The target is an unannotated protein from Actinomycetes, and the sequence shown may be only one of its domains. The binder is a nanobody of 120 residues, a single antibody domain whose loops CDR1, CDR2 and CDR3 can all reach a target. Both chains are numbered sequentially from their first residue.

Target sequence: MTWPRVDGMRSLELGSPGEMRARLNGLVIEGRKRATAGLVEEYEQEGEAFEHVGERLVLLHDDGTPAGTVEVTSVELTTFGEVPWEFAQSEGEGHRDLEHWREGHRRFWASEGREVHDDTSLLMIGIRYVG

Starting design: EVQLVESGGGLVQAGGSLRLSCAASGFTFRNVQMTWYRQAPGKEREWVAAITRGGSLLYADSVKGRFTISRDNSKNTVYLQMNSLKPEDTAVYYCNVYTLGSDGRAAEYWGQGTQVTVSS

Folding the sequences together gives this model.
Amino acid sequence: MTWPRVDGMRSLELGSPGEMRARLNGLVIEGRKRATAGLVEEYEQEGEAFEHVGERLVLLHDDGTPAGTVEVTSVELTTFGEVPWEFAQSEGEGHRDLEHWREGHRRFWASEGREVHDDTSLLMIGIRYVG
Amino acid sequence: EVQLVESGGGLVQAGGSLRLSCAASGFTFRNVQMTWYRQAPGKEREWVAAITRGGSLLYADSVKGRFTISRDNSKNTVYLQMNSLKPEDTAVYYCNVYTLGSDGRAAEYWGQGTQVTVSS
């Protein structure tokens, strides 16, 4: 499916709908969550280009209404096995260590029907809340 | 000053090959991701191939098996070997890096691009 656009900006839907999304949105708004990761296969399956530095994205609530706007600060390709701890920390989600981050993300992507391995391609995206 | 200069583009018939180069300067070349992108007229810029910081080679589905990315750290150069070229590969090809500039700030840098035209 094509990702929604609001006012010409691509949407950003964090985590699973419900309590998780509300929590992650809150972390972005507070300035604690400064990064997110996406699967490259999802971009390709959806026909979506990667985000670019300087792009504005609309953070969404579950009902599709805007929760705010973020600016993309960095874009980097990697594999799941190469994700550095500094990136995991920049996501601001409170993981204890890199394996905790990996386990959580494996579980999240599995809940969306996607299996990840160490060689699975990821896009690491820096973000900054702008209003 | 960070600079990226692409070269090696040109006109080639379908099924042909080209080798692109991206000469880099003004930053520490090793241990940074280098990415090739392309942009066809009227389309969004799309990724093509990357060498990750960890040295893994990644390719877009549309080019897997036909394109090969490589780097030569002694020449601060990234290459894109493009084989079995198709008309849909026609685009301006850019190299890209995210690194510290001379002012100490991290930023995204692009080359000016090199035109690849594949005739049927």
């Amino acid at each position: 499916m094509t990702w929604p656009r609001v006012d010409g900006m691509r949407s950003l839907e964090l985590g699973s709908p419900g309590e998780m999304r509300a929590r992650l949105n809150g972390l972005v708004i507070e300035g604690r969550k400064r990064a997110t990761a996406g699967l490259v296969e999802e971009y390709e399956q959806e026909g979506e280009a990667f985000e670019h530095v300087g792009e504005r994205l609309v953070l969404l609530h579950d009902d599709g209404t805007p929760a705010g706007t973020v600016e993309v600060t960095s874009v980097e390709l990697t594999t799941f096995g190469e994700v550095p701890w500094e990136f995991a920390q920049s996501e601001g989600e409170g993981h204890r260590d890199l394996e905790h981050w990996r386990e959580g993300h494996r579980r999240f992507w599995a809940s969306e029907g996607r299996e990840v391995h160490d060689d699975t391609s990821l896009l690491m995206i820096g973000i900054r809340y702008v209003g | 000053e960070v600079q990226l200069v692409e070269s090696g583009g040109g006109l080639v018939q379908a099924g042909g090959s080209l080798r692109l180069s991206c000469a880099a300067s003004g930053f520490t070349f090793r241990n940074v991701q280098m990415t090739w992108y392309r942009q066809a007229p009227g389309k969004e810029r799309e990724w093509v191939a990357a060498i990750t910081r960890g040295g893994s080679l990644l390719y877009a589905d549309s080019v897997k098996g036909r394109f090969t990315i490589s780097r030569d750290n002694s020449k601060n150069t990234v290459y894109l070997q493009m084989n079995s070229l198709k008309p849909e590969d026609t685009a301006v090809y850019y190299c890209n890096v995210y690194t510290l500039g001379s002012d100490g700030r991290a930023a995204e840098y692009w080359g000016q691009g090199t035109q690849v035209t594949v005739s049927s």

Structures and outcomes alike are computed, not measured: each reported change in binding reflects how a structure prediction model scored the variant's interface. Whether any of these designs binds in reality is unknown.

In the modelled starting complex, the nanobody sat along a target strand running from Thr73 to Thr79. From CDR1, the side chain of binder Gln33 hydrogen-bonded to the backbone of target Leu77. CDR2 lay over the middle of the strand: Ala50 and Leu58 packed against Leu77, Arg53 formed a salt bridge with target Glu76, and Thr52 and Ser56 each hydrogen-bonded to target Glu82. In CDR3, Tyr98 packed on Ser74 and hydrogen-bonded to the backbone of Thr73, while Glu108 rested on Val53. Framework residue Trp47 covered target Val40, Phe50 and Leu77. In each round below, substitutions were made in the best design so far, called the parent.

Round 1 tested Arg53Glu, in CDR2. Predicted affinity decreased sharply, and the parent was kept. Arg53 had paired its positive charge with the negative charge of target Glu76. Glutamate reverses that charge, so the likely cause is a lost salt bridge replaced by repulsion. The model settled on no reliable placement for the variant, so its new contacts cannot be described.

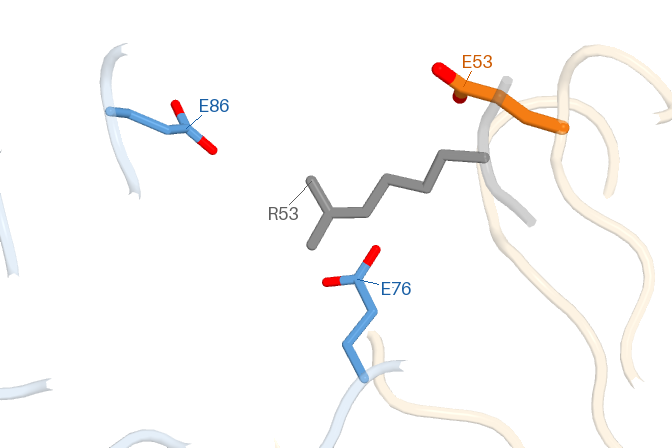
Arg53Glu laid onto the parent's pose, with the old side chain in gray, the new one in orange and target residues Glu76 and Glu86 in blue. Dashes in these pictures mark polar contacts in a single prediction; the text counts only contacts that most of the models share.

Round 2 combined two CDR3 substitutions, Thr99Ser and Ala106Gly. The pair outperformed the parent in silico, and both were carried forward. Neither original residue had touched the target steadily. Ser99 did not either, and Gly106 only grazed Thr73 and Ser74. The visible change was at neighboring Tyr98, which gave up its hydrogen bond to the Thr73 backbone but now packed on Val75 and Glu76 as well as Ser74. Two smaller residues may have let the loop resettle, though the contacts do not prove it or divide the credit.

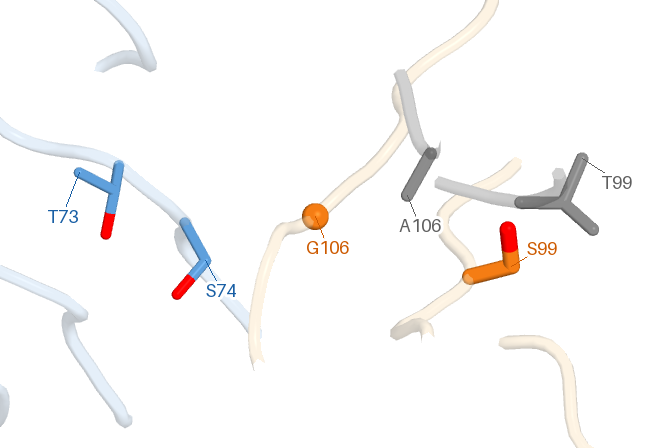
Thr99Ser and Ala106Gly, with the old binder laid onto the new pose, beside target residues Thr73 and Ser74.

Round 3 paired Ala50Met, in CDR2, with Glu108Trp, in CDR3. Predicted binding was far weaker, and neither was kept. In the parent, Ala50 made slight contact with target Leu77, and Glu108 slight contact with Val53. Both replacements are much larger, and crowding is a reasonable inference, but the variant had no dependable modelled pose and the two effects cannot be separated.

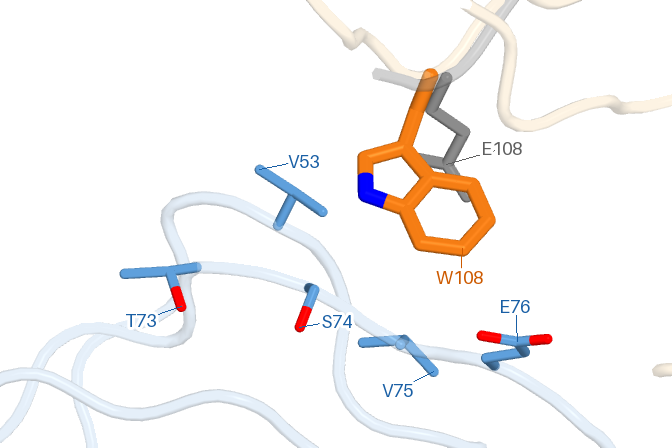
Glu108Trp laid onto the parent's pose, near target residues Val53, Thr73, Ser74, Val75 and Glu76.

Round 4 tried Leu58Val, in CDR2, together with Tyr98Phe, in CDR3. The variant underperformed the parent in silico, by a plain rather than a large margin, and was dropped. Val58 packed on target Leu77 where Leu58 had packed on Thr78. Phe98 kept its contact with Ser74 but lost those with Val75 and Glu76. The reduced packing at position 98 may have contributed, but so may the shorter side chain at position 58.

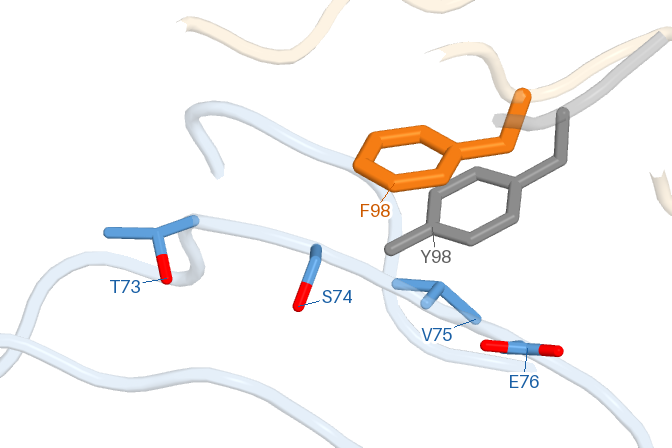
Tyr98Phe beside target residues Thr73, Ser74, Val75 and Glu76.

Round 5 joined Arg53Lys, in CDR2, to Glu108Tyr, in CDR3. The pair was predicted to weaken binding greatly, so the parent stood. Lysine keeps the positive charge that Arg53 offered target Glu76, which means charge alone would not account for a loss at this position. Tyrosine, for its part, replaced an acidic residue that only brushed Val53. With no trustworthy pose and two changes at once, the contacts leave the cause open.

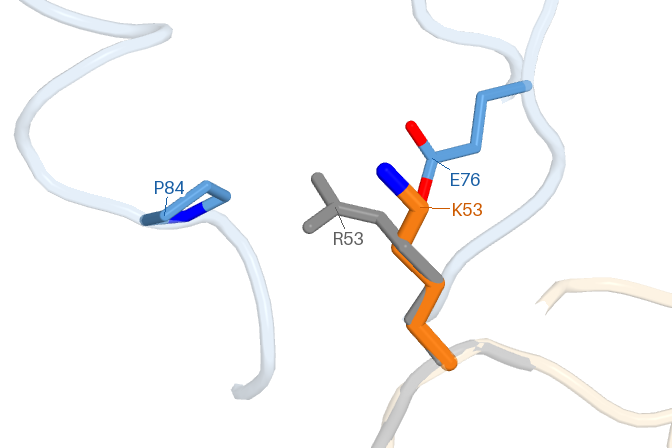
Arg53Lys beside target residues Glu76 and Pro84.

Round 6 introduced Thr52Asp and Leu58Ile, both in CDR2. Predicted affinity decreased by a large margin, and both were discarded. Thr52 had packed on target Thr78 and hydrogen-bonded to Glu82, while Leu58 had packed on Thr78. An aspartate near Glu82 would set two negative charges against each other, a probable contributor. The part played by isoleucine, a subtler change, is unknown, as no confident arrangement was modelled.

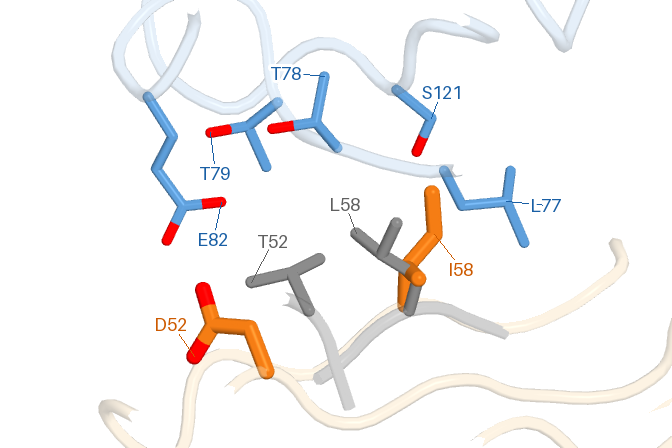
Thr52Asp and Leu58Ile laid onto the parent's pose, near target residues Leu77, Thr78, Thr79, Glu82 and Ser121.

Round 7 made a single change in CDR2, Gly54Leu. It underperformed badly in silico, and Gly54 was retained. The glycine had made only slight contact with target Glu82, and Leu54 found no steady partner. Instead, the whole pose shifted: Thr52 no longer packed on Thr78, Arg53 no longer packed on Glu76, and the backbone of binder Asp61 lost its hydrogen bond to target Glu44. Most likely the bulky side chain did not fit where glycine had offered none.

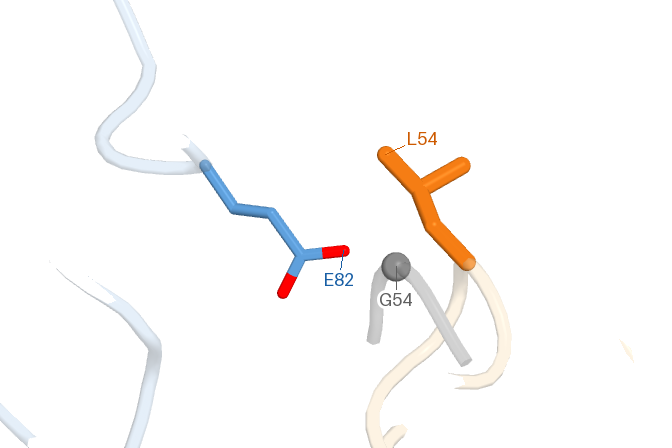
Gly54Leu beside target residue Glu82.

Round 8 coupled Thr52Ser, in CDR2, with Tyr98Pro, in CDR3. Predicted binding was stronger than the parent's, and both substitutions were carried forward. Ser52 preserved the hydrogen bond to target Glu82 while giving up the packing on Thr78. Pro98 touched only Glu76, where Tyr98 had also reached Ser74 and Val75. Elsewhere, binder Tyr37 now packed on target Phe50, and Ala50 on Leu77. These gains may have outweighed the local losses, but which substitution brought them is not known.

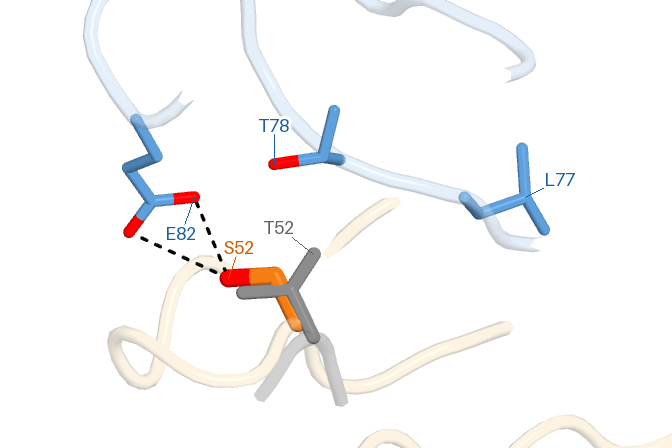
Thr52Ser beside target residues Leu77, Thr78 and Glu82.

Round 9 tested Arg53Tyr, in CDR2, with Pro98Ser, in CDR3. The pair was predicted to weaken binding severely, and the parent was unchanged. Arg53 had both packed on target Glu76 and formed a salt bridge with it; Tyr53 merely grazed the same residue. Ser98 exchanged packing on Glu76 for a side-chain hydrogen bond to the backbone of Val75. Tyrosine carries no positive charge to answer Glu76, which probably mattered, although the change at 98 may also have cost something.

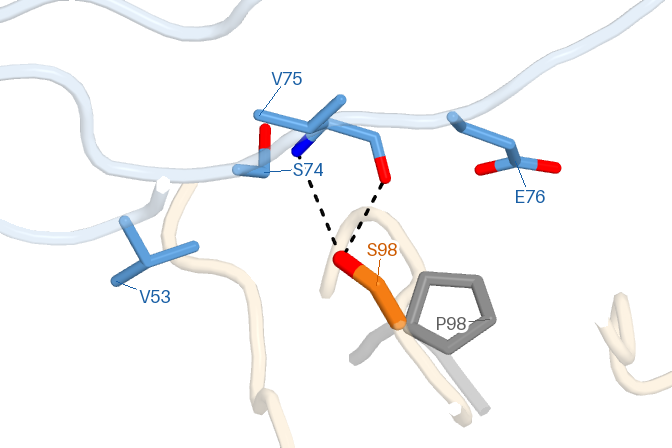
Pro98Ser beside target residues Val53, Ser74, Val75 and Glu76.

Round 10 placed two substitutions in CDR2, Arg53Asn and Ser56His. Predicted affinity again fell steeply, and neither survived. Asparagine is polar but neutral, so it cannot replace the salt bridge from Arg53 to target Glu76. Ser56 had hydrogen-bonded to Glu82, and histidine is considerably larger. Without a reliable pose, the share of each change remains unresolved.

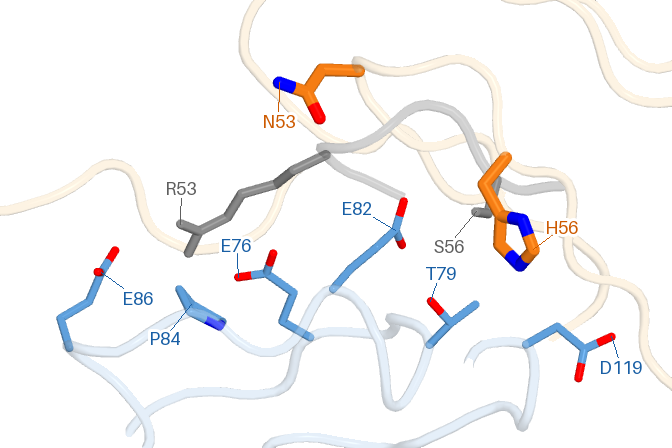
Arg53Asn and Ser56His laid onto the parent's pose, near target residues Glu76, Thr79, Glu82, Pro84, Glu86 and Asp119.

Round 11 combined Thr35Asn, in CDR1, with Ser56Arg, in CDR2. The variant fell far behind the parent in silico and was rejected. Thr35 had made only light contact with target Leu77, a greasy residue to which asparagine offers little. Arg56 brought a positive charge toward Glu82, yet any attraction did not rescue the pair; the size of arginine may have been a problem. No confident pose was available to test either idea.

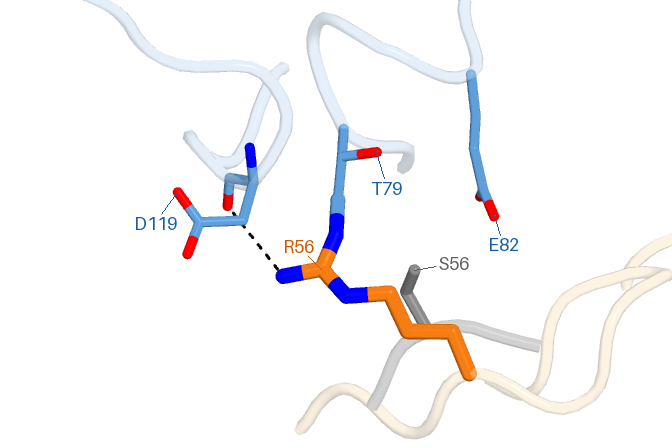
Ser56Arg beside target residues Thr79, Glu82 and Asp119.

Round 12 examined position 56 alone, with Ser56Glu. Predicted binding was much weaker, and serine stayed. The small Ser56 had hydrogen-bonded to target Glu82. Glutamate is both larger and negatively charged, so crowding and repulsion are the likely reasons, though the model gave no dependable contacts for it.

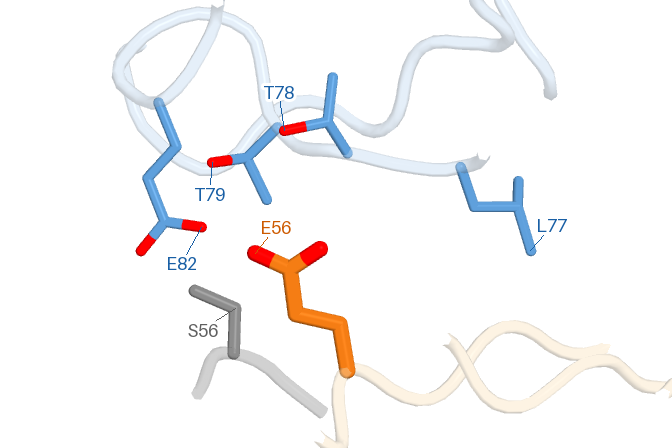
Ser56Glu beside target residues Leu77, Thr78, Thr79 and Glu82.

Round 13 changed two CDR2 residues, Ala50Thr and Leu58Arg. The result was a large predicted loss of affinity, and the parent was kept. Ala50 had packed on target Leu77, and Leu58 on Leu77, Thr78 and Ser121. Arginine puts a charge where a hydrophobic side chain had packed, a plausible source of the loss, but threonine's effect was not isolated and the variant's pose was uncertain.

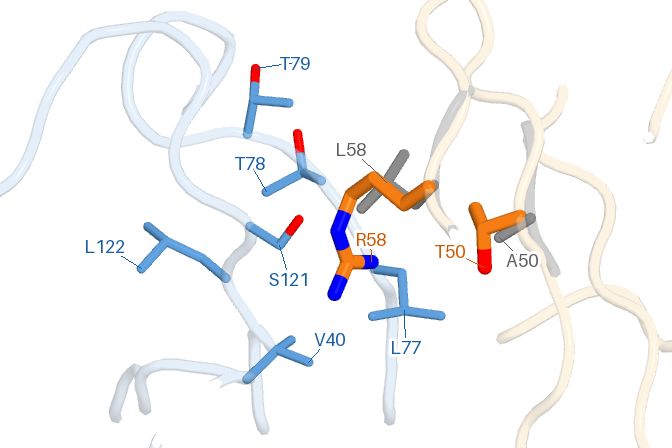
Ala50Thr and Leu58Arg laid onto the parent's pose, near target residues Val40, Leu77, Thr78, Thr79, Ser121 and Leu122.

Round 14 tested one CDR1 substitution, Thr35Phe. It was predicted to strengthen binding and became part of the parent. Thr35 had barely met target Leu77, whereas Phe35 packed on both Val75 and Leu77; a large hydrophobic ring plausibly suits those two residues. In CDR3, Pro98 now packed on Val75, Ser99 packed on Ser74, and Gly106 formed a backbone-to-backbone hydrogen bond with Thr73. Some contacts were lost: Gln33 with Glu76, Tyr37 with Phe50, and binder Glu44 with target Ala49.

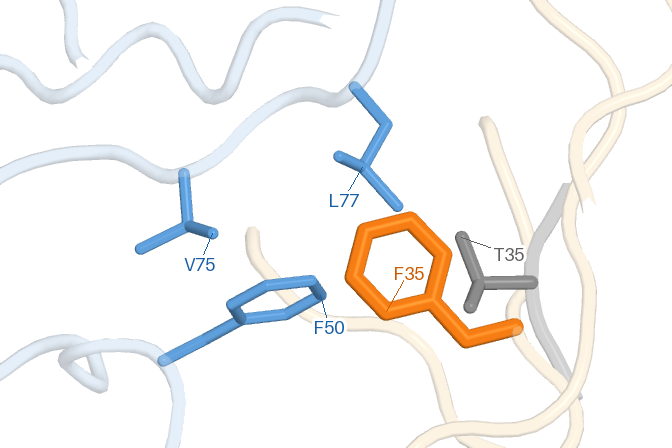
Thr35Phe beside target residues Phe50, Val75 and Leu77.

Round 15 made two CDR3 substitutions, Ser99Lys and Arg105Leu. Predicted affinity dropped heavily, and both were abandoned. Ser99 had packed on target Ser74. Arg105 had formed a salt bridge with target Glu71, despite lying close to the like charge of Arg128. Leucine cannot form that salt bridge, which may explain part of the loss, but lysine was not tested separately and no reliable pose emerged.

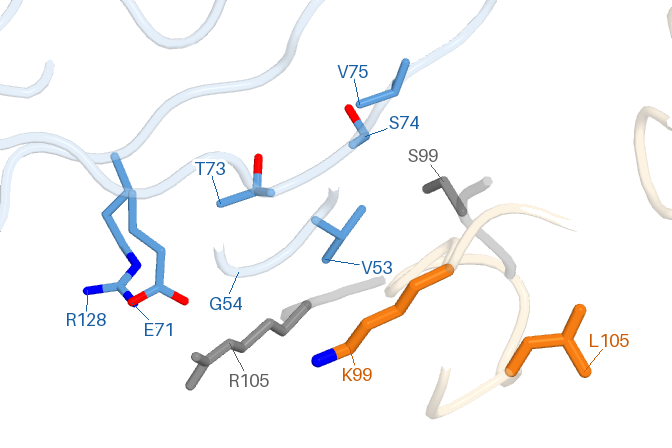
Ser99Lys and Arg105Leu near target residues Val53, Gly54, Glu71, Thr73, Ser74, Val75 and Arg128.

Round 16 joined Ser56Met, in CDR2, to Ser99Phe, in CDR3. The pair greatly underperformed the parent in silico, and both serines remained. Ser56 had hydrogen-bonded to target Glu82, which methionine's nonpolar side chain is poorly suited to do. Ser99 had packed on Ser74, and phenylalanine is far bulkier. Either change could be responsible, and the model offered no firm pose to decide.

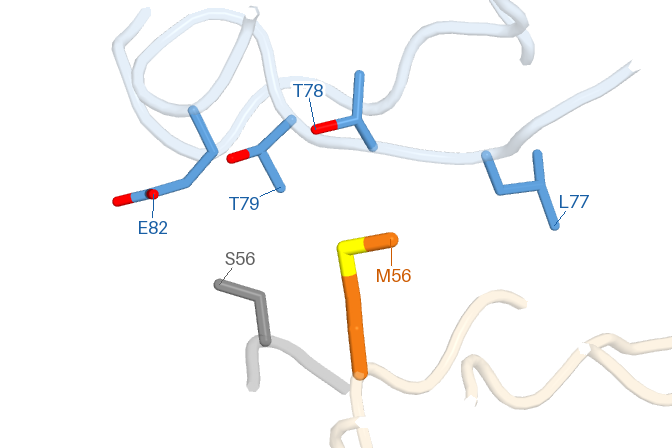
Ser56Met beside target residues Leu77, Thr78, Thr79 and Glu82.

Round 17 returned to position 35 with Phe35Ile. Predicted binding weakened markedly, so phenylalanine was kept. Ile35 still packed on target Leu77 but no longer on Val75. Leu58 also lost its packing on Leu77 and Thr78, and Pro98 its packing on Val75; a new contact between Glu108 and Val53 did not compensate. Isoleucine is hydrophobic too, so the smaller size and missing ring are the likelier reasons.

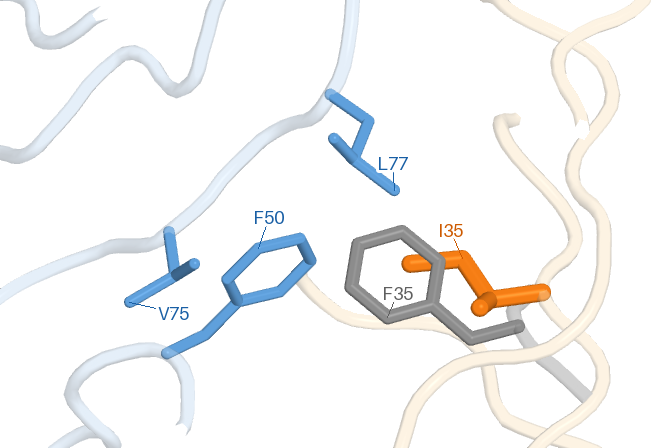
Phe35Ile beside target residues Phe50, Val75 and Leu77.

The best design overall was therefore the parent from round 14, carrying Thr35Phe, Thr52Ser, Tyr98Pro, Thr99Ser and Ala106Gly. Its predicted binding was far stronger than that of the starting design, with a confidently modelled interface.

Final design: EVQLVESGGGLVQAGGSLRLSCAASGFTFRNVQMFWYRQAPGKEREWVAAISRGGSLLYADSVKGRFTISRDNSKNTVYLQMNSLKPEDTAVYYCNVPSLGSDGRGAEYWGQGTQVTVSS

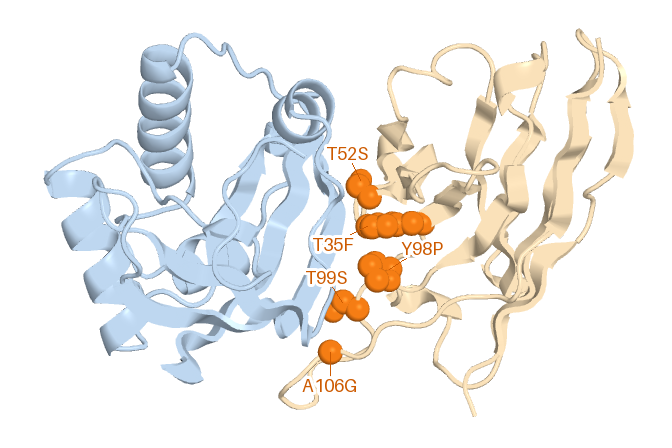
The whole final complex, with the target in pale blue, the binder in pale orange and the side chains that differ from the start as orange spheres.

For this target, the predictions favor a binder that covers the hydrophobic Val75 and Leu77 while answering the acidic residues around them. Position 35 carries the clearest lesson: a large aromatic side chain was favored over both threonine and isoleucine, each compared on its own. Position 53 should stay arginine, facing Glu76. Glutamate failed there alone, and lysine, tyrosine and asparagine failed in pairs, so positive charge by itself may not be enough.

Near Glu82, small side chains with a hydroxyl group look best. Serine at 56 was preferred to glutamate directly, and to histidine, arginine and methionine in combinations. Serine at 52 came with a gain and aspartate with a loss, both in pairs. Glycine at 54 should be left alone, since leucine there displaced the pose. Leucine at 58 and alanine at 50 suit the surface around Leu77, though every alternative at those positions was tested alongside another change.

In CDR3, proline at 98, serine at 99 and glycine at 106 arrived in favorable pairs, and arginine at 105 can pair with Glu71; none of these was tested in isolation. Glutamate at 108 was kept over tryptophan and tyrosine, again only in pairs. Above all, the predictions advise against placing acidic side chains opposite Glu76 or Glu82, and against adding bulk where the CDR2 loop sits close to the target.